Engineer: The target is pyridoxamine 5-phosphate oxidase from Actinomycetes, and the sequence shown may be one domain of it.
Target sequence: MALTLQERQEFLAQPHIGALAVAVGSDRAPLNVPIWYQYSPGGELWVTTGAESRKVRALEGAGRFSLMVQTVEPRVRYVTAEGAVLRIEPATEAMLHEMAARYLPADKVEPYLKFAESLGPQVAVFMRPEQWLSADMGAA
Starting binder sequence: QATLKEVFGIIFDAILDFKKKHGDDPNFFSKAAAYAAKALLKKLPGLSKEQAQQAVIYFFSNFFDDEEDIEEILEALKKV

Structure prediction before any mutation:
């Protein structure tokens, strides 16, 4: 069964591994890679990644992306959100902290942020979901 | 049973541990990936090799999406 809007938003608000899909040209399949993301119901979806990554170059060129998340336990479900890139900004310390806190235990967040400084500059890419696809296929 | 945070915490601890001795290695990330997968299997013996490899890929794919870097990580993980 398809999820309601509230169910889609609440599912996306929980931390999952996102599957980012972004077009890279008419002669290639989309770039499709795992990514960490942040989302609050009714708000913008955003990702952080290296400023010089293939992801960012593709996002700049396409101006749109989709992100799918799924579970197989306790229920088999997925949600895809798709929309235009609203903006690409340098990632602030607050954004990076928020993302790390979503995916790492609290005591690992500050050490992770220090480690991440060595990986080069990061950007945040923002989208407001415009189109949705979802299914709930039941308890696993 | 292990949560995403628990899994990623173990991976990150392993990366920091590996960095103490090998931080200047030109192949640091691929070797750290293999080291982290071994740490996961040791600390969470209920994980399959494939699950540990997948978790490490999910952690490193957040930083790297160059095909050559990902292939090096995958190759190192196969030896785990």
């Amino acid at each position: 069964m398809a999820l309601t809007l509230q169910e889609r938003q609440e599912f996306l608000a929980q931390p999952h591994i996102g599957a980012l899909a972004v077009a890279v040209g008419s002669d290639r399949a989309p770039l499709n890679v795992p990514i960490w993301y942040q989302y609050s119901p009714g708000g913008e979806l955003w990702v952080t990644t290296g400023a010089e990554s293939r992801k960012v170059r593709a996002l700049e060129g396409a101006g749109r992306f989709s992100l799918m998340v799924q579970t197989v336990e306790p229920r088999v479900r997925y949600v895809t959100a798709e929309g235009a890139v609203l903006r690409i900004e340098p990632a602030t310390e607050a954004m990076l902290h928020e993302m790390a806190a979503r995916y790492l235990p609290a005591d690992k967040v500050e050490p992770y942020l220090k480690f991440a400084e060595s990986l080069g500059p990061q950007v945040a890419v923002f989208m407001r979901p415009e189109q949705w696809l979802s299914a709930d296929m039941g308890a696993a | 049973q292990a949560t995403l945070k628990e899994v990623f915490g173990i991976i990150f601890d392993a990366i920091l541990d590996f960095k103490k001795k090998h931080g200047d290695d030109p192949n640091f990330f691929s070797k750290a990936a293999a080291y982290a997968a071994k740490a996961l299997l040791k600390k969470l013996p209920g994980l399959s090799k494939e699950q540990a490899q997948q978790a490490v890929i999910y952690f490193f794919s957040n930083f790297f999406d160059d095909e050559e870097d990902i292939e090096e990580i995958l190759e190192a993980l196969k030896k785990v």
Everything said here about structure or binding is a model's reasonable guess, not a laboratory measurement. The first design makes four swaps in the binder: threonine 3 to serine, tyrosine 58 to glutamate, asparagine 62 to glutamine and isoleucine 70 to methionine. How does it fare?

Analyst: Computed binding goes up, so all four swaps are carried into the template. Positions 3 and 70 have no steady contact with the target before or after. On helix 3, Glu58 rests on the target's Ile17 and Pro34, just as Tyr58 did. Asn62 hydrogen-bonds to the backbone of the target's Trp36; Gln62 keeps that bond and adds one to the backbone of Thr48. The longer amide side chain probably helps, but the swaps were made together, so none can take the credit.

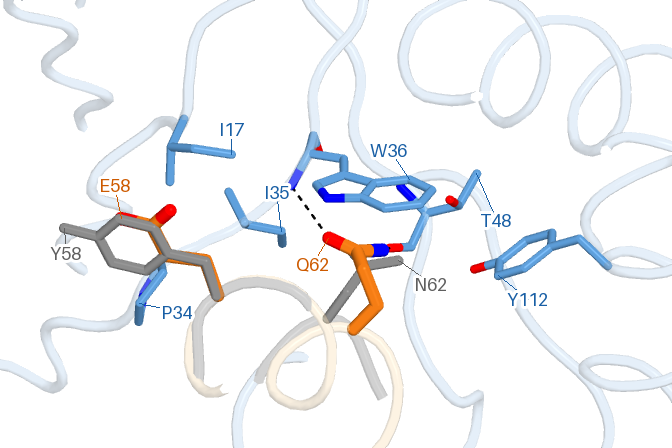
Asparagine 62 to glutamine and tyrosine 58 to glutamate, with the old side chains in gray, the new ones in orange and target residues including Ile17, Pro34, Trp36 and Thr48 in blue. Only one of the repeated predictions is pictured each time, with dashes for its possible hydrogen bonds; only those that persist from model to model count as bonds in the text.

Engineer: Next come leucine 4 to valine and phenylalanine 8 to tyrosine, both on helix 1, with glutamate 58 to leucine on helix 3.

Analyst: This design ranks lower, and the template stays as it was. Leu4 packs against the target's His16, Ile17 and Tyr103, while the smaller Val4 only grazes the last two. Tyr8 holds on to Ile17 and Trp36 but loses Tyr103. Leu58 keeps Pro34 and gives up Ile17. The likeliest reason is lost hydrophobic contact around Ile17 and Tyr103, though the three swaps can't be separated.

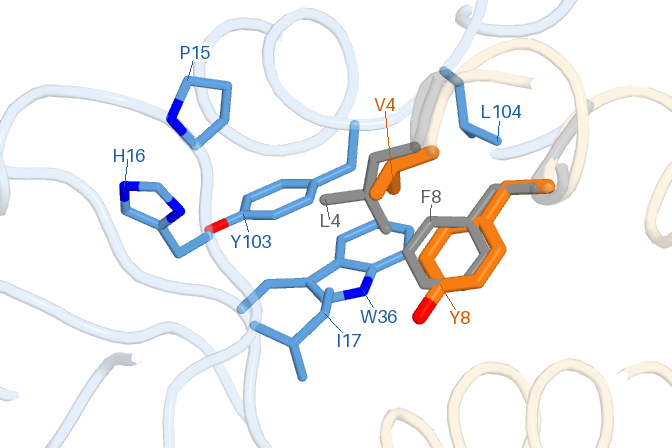
Phenylalanine 8 to tyrosine and leucine 4 to valine, shown with target residues including His16, Ile17, Trp36 and Tyr103.

Engineer: What about lysine 5 to valine together with glycine 9 to glutamine, neighbors on helix 1?

Analyst: Predicted affinity is much lower, and the template is unchanged. Lys5 does two jobs: its side chain hydrogen-bonds to the backbone of the target's Ala101 and lies along Tyr103, Leu104 and Pro105. Val5 can't make that bond and turns to His16, Ile17 and Tyr103 instead. Gln9 gains a bond to the backbone of Tyr103 where Gly9 made only light contact. That gain doesn't make up for the rest, perhaps because valine is short and nonpolar.

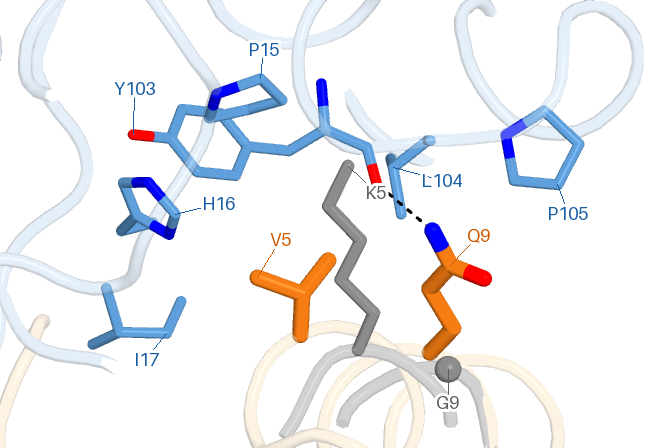
Lysine 5 to valine and glycine 9 to glutamine, with the old binder laid onto the new pose, near target residues including Ile17, Tyr103, Leu104 and Pro105.

Engineer: Now phenylalanine 12 to glycine, further along helix 1, and glutamate 58 to arginine.

Analyst: The design is inferior by the score, so neither swap is kept. Phe12 sits against the target's Pro111, Tyr112 and Phe115, and Gly12 has no side chain to replace it. Binder residues Leu16 and Lys19 move onto Phe115 without restoring the ranking. Arg58 still touches Ile17 and Pro34. Losing the aromatic ring is the more visible change, but position 58 also changed.

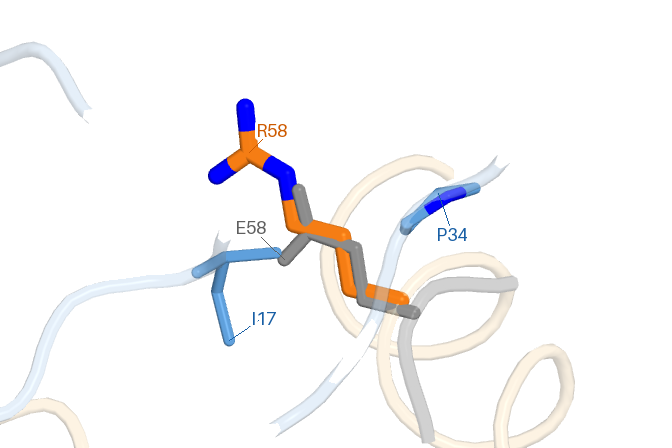
Glutamate 58 to arginine, shown with the target's Ile17 and Pro34.

Engineer: Suppose position 12 keeps some bulk: phenylalanine 12 to isoleucine, with glycine 9 to asparagine, glutamate 58 to valine and serine 61 to aspartate.

Analyst: Computed binding goes down sharply, and the template stands. Ile12 reaches the target's Leu104 and Tyr112 but leaves Pro111 and Phe115. Val58 loses Ile17. Asp61 does gain a salt bridge with the target's Lys55, yet the side-chain hydrogen bonds from Lys5 and Gln62 disappear. One new charge pair probably can't offset that much lost contact.

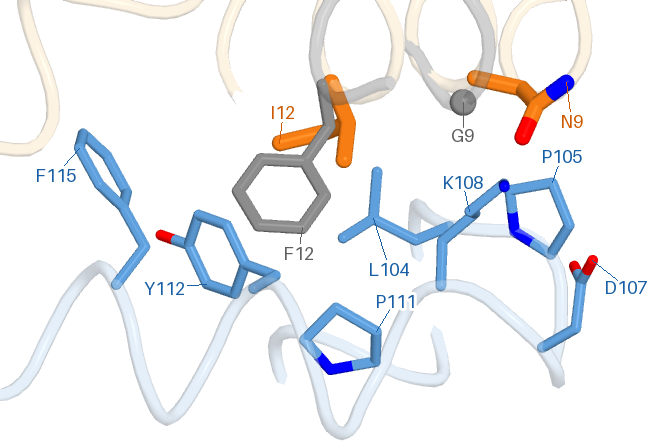
Phenylalanine 12 to isoleucine and glycine 9 to asparagine, shown with target residues including Leu104, Pro111, Tyr112 and Phe115.

Engineer: The next design has lysine 5 to arginine, glycine 9 to serine, phenylalanine 12 to histidine and aspartate 13 to alanine, all on helix 1.

Analyst: It ranks far lower, and nothing carries over. Arg5 keeps the contacts of Lys5 and adds a hydrogen bond to the backbone of the target's Arg102. His12 still covers Pro111, Tyr112 and Phe115, and Ser9 sits on Pro105. The clear loss is at position 13, where Asp13 had paired its negative charge with the target's Lys108 and Ala13 makes no steady contact. That may be the main cost, but the more polar His12 could contribute.

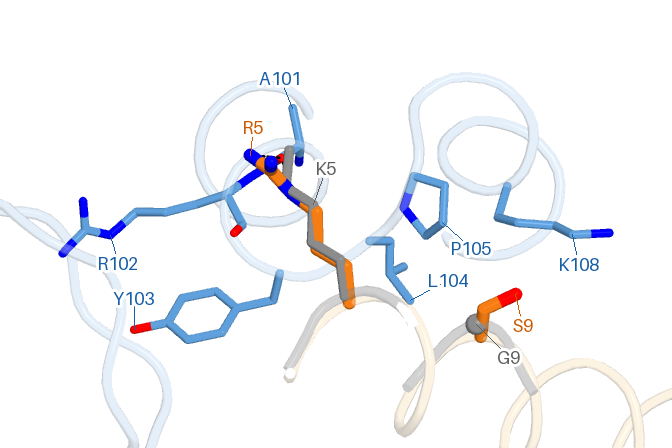
Lysine 5 to arginine and glycine 9 to serine, shown with target residues including Ala101, Arg102, Tyr103 and Pro105.

Engineer: And lysine 5 to phenylalanine, phenylalanine 8 to tyrosine, glutamate 58 to leucine and glutamate 67 to arginine?

Analyst: Predicted affinity is far lower, and the template holds. Phe5 packs well on the target's Arg102, Tyr103, Leu104 and Pro105 but loses the hydrogen bond to Ala101. Tyr8 again loses Tyr103, and Leu58 again loses Ile17. On helix 4, Glu67 had formed a salt bridge with the target's Arg54; Arg67 carries the same charge as Arg54 and makes no steady contact. Lost polar and charged pairing is a plausible cause, shared among several swaps.

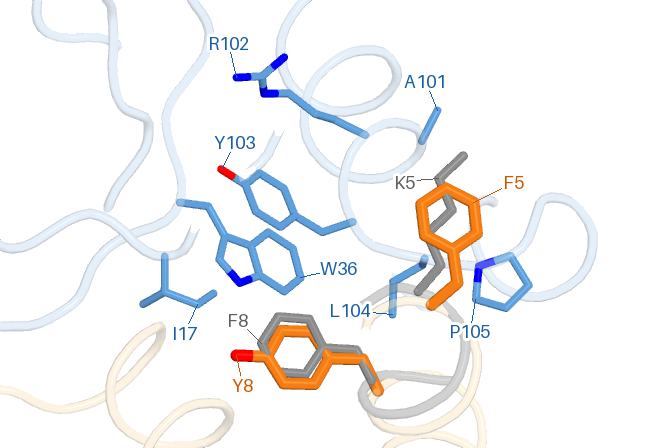
Lysine 5 to phenylalanine and phenylalanine 8 to tyrosine, shown with target residues including Ile17, Trp36, Ala101 and Tyr103.

Engineer: Here are two hydrophobic exchanges: leucine 16 to methionine on helix 1 and phenylalanine 63 to leucine on helix 3.

Analyst: This one is superior by the score, and both swaps join the template. Leu16 had only brushed the target's Pro111, whereas Met16 packs on Phe115. Leu63 keeps Tyr112 and Leu119 but gives up Phe115 and Ala116. Meanwhile the binder's Lys19 and Phe29 both gain Phe115. The smaller Leu63 may leave room for these neighbors, though the contacts don't settle which swap matters more.

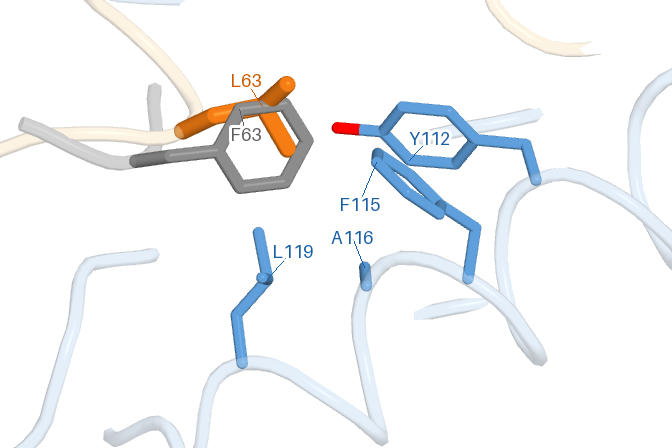
Phenylalanine 63 to leucine, shown with the target's Tyr112, Phe115, Ala116 and Leu119.

Engineer: On that updated template, try asparagine 27 to lysine, glutamate 58 to glutamine and phenylalanine 64 to leucine.

Analyst: Computed binding goes up again, and all three swaps are carried forward. Position 27, in a loop, has no steady contact either way. Gln58 keeps touching the target's Ile17, now without a charge. Phe64 had a backbone hydrogen bond to Lys55; Leu64 loses it and lightly touches Lys55 and Leu119. The binder's Leu63 regains Phe115. These modest changes don't really explain the gain.

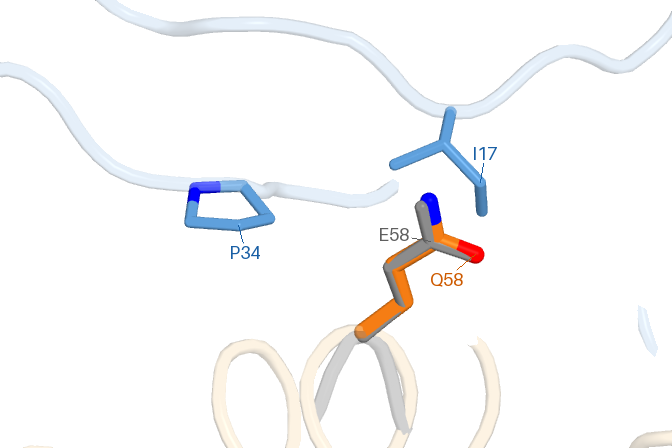
Glutamate 58 to glutamine, shown with the target's Ile17 and Pro34.

Engineer: What happens with glutamine 62 to methionine, leucine 64 back to phenylalanine, and aspartate 65 to glutamate?

Analyst: The design ranks far lower, and the template is kept. Gln62 hydrogen-bonds to the target's Trp36 and Thr48; Met62 packs on Ile35 and Trp36 but makes neither bond. In the loop after helix 3, Asp65 bonds to Thr49 and the backbone of Gly50 and pairs with Lys55. The longer Glu65 keeps only its contact with Ser53. Phe64 recovers its backbone bond to Lys55, which doesn't compensate. Lost polar contacts are the likely reason.

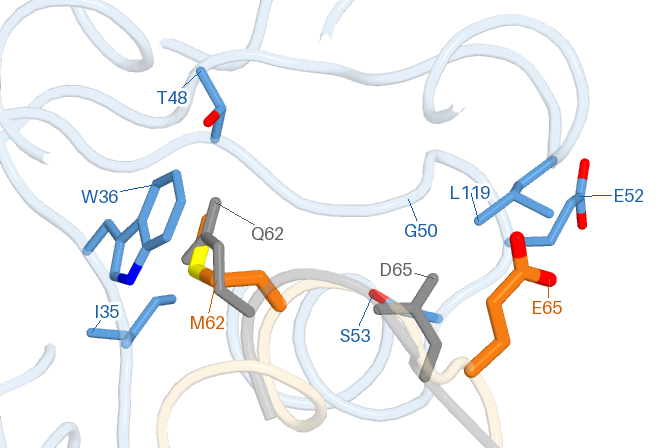
Aspartate 65 to glutamate and glutamine 62 to methionine, shown with target residues including Ile35, Trp36, Thr48 and Ser53.

Engineer: Then phenylalanine 29 to arginine on helix 2, with glutamine 62 to lysine and leucine 63 to isoleucine.

Analyst: Predicted affinity is lower, so the template doesn't move. Phe29 packs on the target's Leu119, and the charged Arg29 finds no steady contact. Lys62 keeps its hydrogen bonds to Thr48 but loses the one to Trp36's backbone. Ile63 gives up only Ala116. Replacing a greasy ring with a charge beside Leu119 probably hurts, as may the lost bond at Trp36.

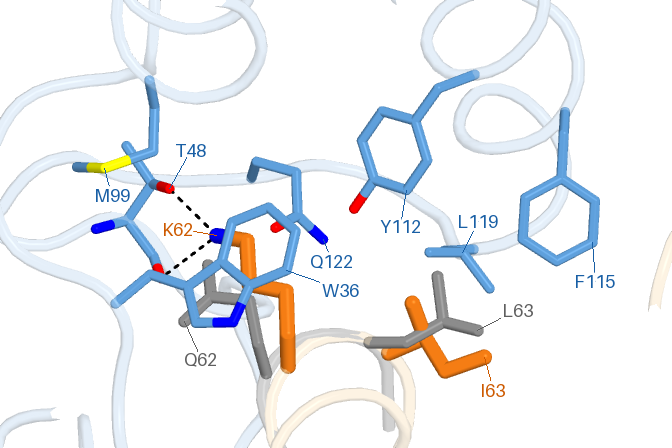
Glutamine 62 to lysine and leucine 63 to isoleucine, shown with target residues including Trp36, Thr48, Tyr112 and Leu119.

Engineer: Consider lysine 5 to glutamine, phenylalanine 12 to tyrosine, aspartate 13 to arginine and glutamate 67 to arginine.

Analyst: It is inferior by the score, and none of the four is adopted. Gln5 bonds to the backbones of the target's Ala101 and Leu104 but loses Pro105. Tyr12 keeps every contact of Phe12 and adds a hydrogen bond to Pro111's backbone. Arg13 barely meets Lys108, and Arg67 trades its salt bridge with Arg54 for contact with Leu119. Two binder positions that faced positive target residues are now positive themselves, which is a likely cause.

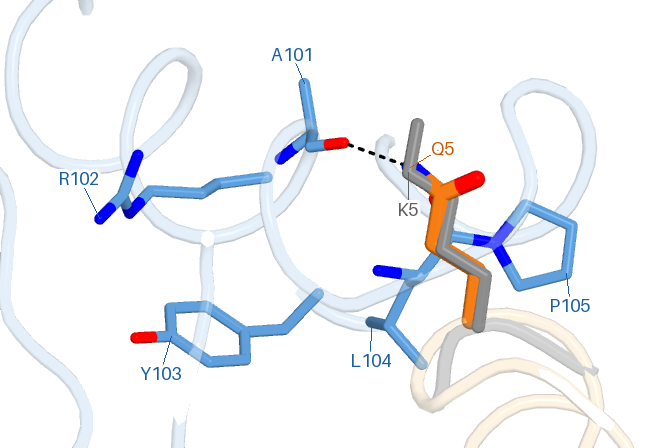
Lysine 5 to glutamine, shown with target residues including Ala101, Tyr103, Leu104 and Pro105.

Engineer: And lysine 5 to histidine, leucine 63 back to phenylalanine, and glutamate 67 to lysine?

Analyst: Computed binding goes down, leaving the template in place. His5 still packs on Tyr103, Leu104 and Pro105, but its hydrogen bond shifts from Ala101's backbone to Arg102's. Phe63 loses the target's Tyr112 and Ala116. Lys67 loses the salt bridge, probably because it has the same charge as Arg54. The share owed to each swap is unknown.

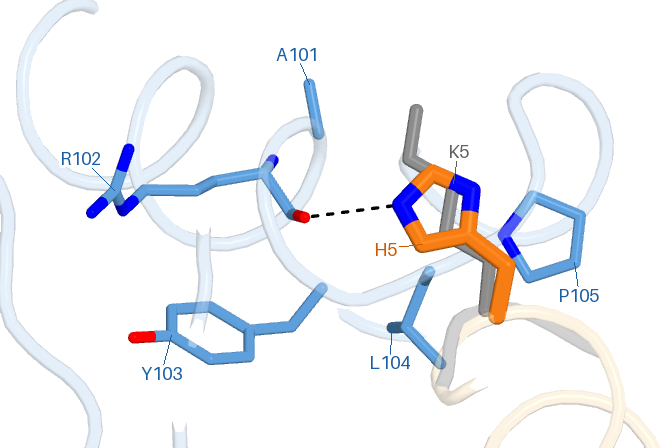
Lysine 5 to histidine, shown with target residues including Ala101, Arg102, Tyr103 and Pro105.

Engineer: The following design has leucine 4 to aspartate, lysine 5 to isoleucine, glycine 9 to phenylalanine and phenylalanine 29 to tryptophan.

Analyst: It ranks far lower, and the template remains. The model doesn't settle on a reliable placement for this binder, so its new contacts can't be read. What is at stake is clear from the template: Leu4 on Ile17 and Tyr103, Lys5 on Ala101, and Phe29 on Leu119. A charged Asp4 in a hydrophobic spot is one plausible problem among four.

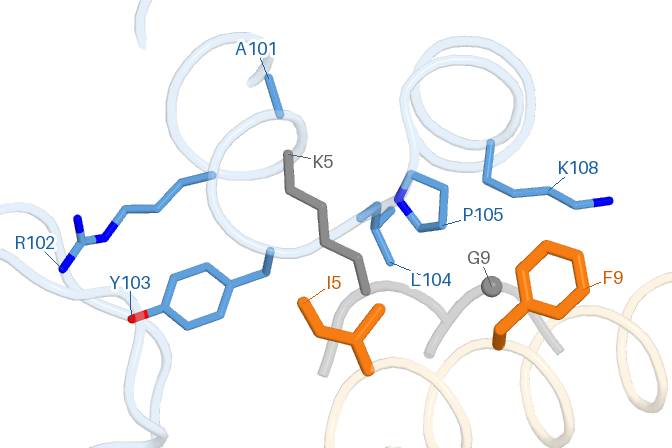
Lysine 5 to isoleucine and glycine 9 to phenylalanine, shown with target residues including Ala101, Tyr103, Leu104 and Lys108.

Engineer: How about alanine 2 to proline, isoleucine 15 to valine, methionine 16 to glutamate, and glutamine 58 back to glutamate?

Analyst: The score barely separates this design from the template, which is retained. Pro2 has no steady contact, like Ala2. Val15 still packs on the target's Phe115, and Glu58 still touches Ile17. Glu16 loses Phe115, but the binder's Phe28 gains it, which may help balance the loss.

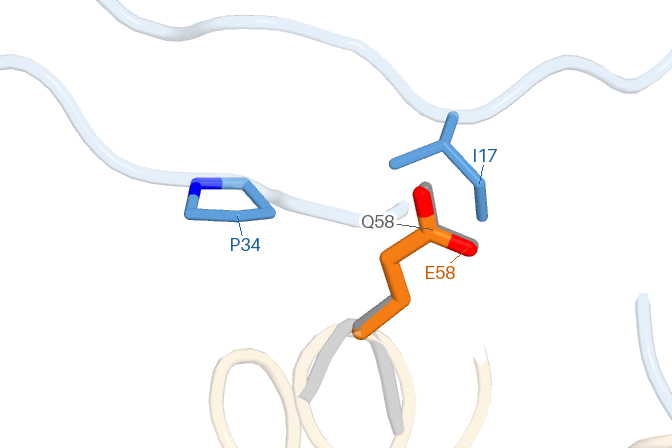
Glutamine 58 to glutamate, shown with the target's Ile17 and Pro34.

Engineer: Now isoleucine 15 to valine with lysine 19 to arginine and leucine 63 to isoleucine.

Analyst: Predicted affinity is essentially unchanged, so the template stays. Val15 and Arg19 both keep their contact with the target's Phe115. Ile63 holds Tyr112, Phe115 and Leu119, losing only Ala116. Each swap is close in size and character to what it replaces, which fits the flat result.

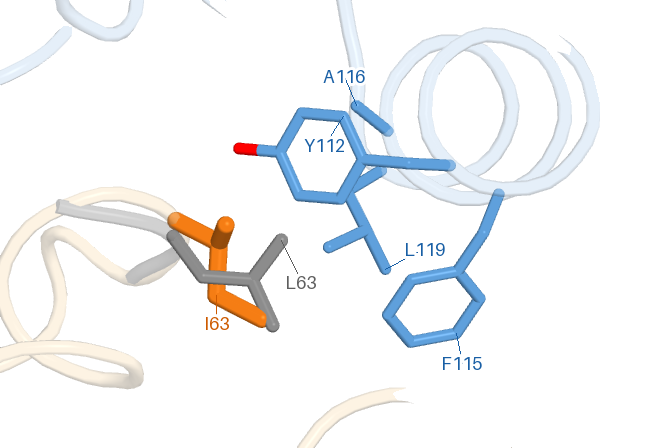
Leucine 63 to isoleucine, shown with the target's Tyr112, Phe115, Ala116 and Leu119.

Engineer: Next, lysine 5 to methionine, aspartate 13 to phenylalanine, phenylalanine 29 to alanine and glutamine 58 to arginine.

Analyst: Computed binding goes down by a wide margin, and no swap is kept. Met5 covers the same three target residues as Lys5 but can't hydrogen-bond to Ala101. Phe13 still lies against Lys108 without the salt bridge, and Ala29 is too small to hold Leu119. Arg58 keeps Ile17. The losses of polar pairing and bulk probably add up.

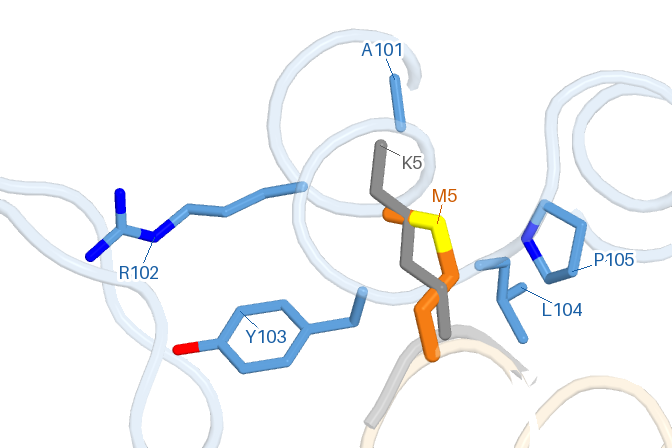
Lysine 5 to methionine, shown with target residues including Ala101, Tyr103, Leu104 and Pro105.

Engineer: What do phenylalanine 12 to alanine and glutamate 67 to serine do?

Analyst: This design ranks lower than the template, which is unchanged. Ala12 drops the target's Lys108, Pro111, Tyr112 and Phe115, keeping a faint touch on Leu104. Ser67 is uncharged and loses the salt bridge with Arg54. Both losses point the same way, so their shares can't be told apart.

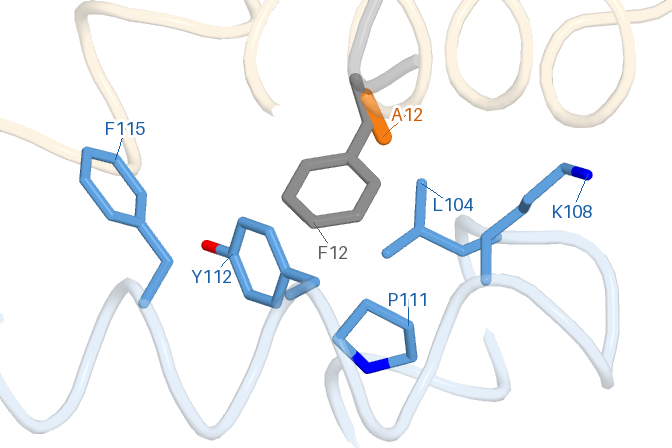
Phenylalanine 12 to alanine, shown with target residues including Lys108, Pro111, Tyr112 and Phe115.

Engineer: And phenylalanine 12 to tyrosine with isoleucine 15 to methionine?

Analyst: It comes out level with the template, which is kept. Tyr12 stays on Lys108, Pro111 and Tyr112 and gains a hydrogen bond to Pro111's backbone, but loses Phe115. Met15 still packs on Phe115. The new bond may roughly pay for the lost contact.

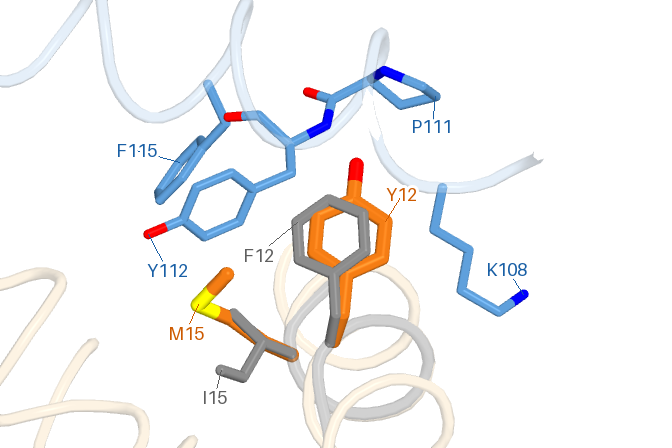
Phenylalanine 12 to tyrosine and isoleucine 15 to methionine, shown with the target's Lys108, Pro111, Tyr112 and Phe115.

Engineer: Which design is best overall?

Analyst: The best is the template completed by the swaps to Lys27, Gln58 and Leu64, on top of Ser3, Gln62, Met70, Met16 and Leu63. It ranks far higher than the starting binder, and its interface is predicted with confidence.
Final binder sequence: QASLKEVFGIIFDAIMDFKKKHGDDPKFFSKAAAYAAKALLKKLPGLSKEQAQQAVIQFFSQLLDDEEDMEEILEALKKV

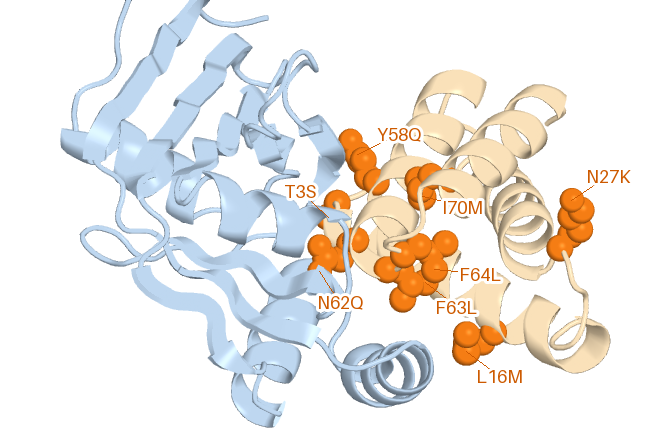
The whole final complex, with the target in pale blue, the binder in pale orange and the side chains that differ from the start as orange spheres.

Engineer: What, then, does this target want from a binder?

Analyst: The predictions favor a hydrophobic face on helix 1, edged with charge. Leu4 and Phe8 cover the target's Ile17 and Tyr103, and every design that changes them ranks lower, always alongside other swaps. Position 12 wants an aromatic side chain over Pro111 and Tyr112: tyrosine can match phenylalanine, while glycine, alanine, isoleucine and histidine all appear in lower-ranked designs. Position 15 is forgiving, with valine and methionine both holding Phe115.

Lysine is the safest choice at position 5, where it combines a hydrogen bond to Ala101 with packing on Tyr103 to Pro105. Seven replacements all sit in lower-ranked designs, though never alone. Gly9 is likewise best left as it is.

Negative charge suits positions 13, 65 and 67, facing the target's Lys108, Lys55 and Arg54. Neutral or positive replacements at 13 and 67 coincide with losses, and at 65 even glutamate does.

On helix 3, position 62 favors glutamine, which can bond to both Trp36 and Thr48. Position 58 accepts glutamine or glutamate, whereas leucine, valine and arginine appear only in lower-ranked designs. Position 63 favors leucine, with isoleucine a possible stand-in. On helix 2, Phe29 seems worth keeping against Leu119.

The main things to avoid are positive charge facing Lys108 or Arg54, small side chains at position 12, and giving up hydrogen bonds for grease at positions 5 and 62. Because most swaps came in groups, these are leanings, not proven rules.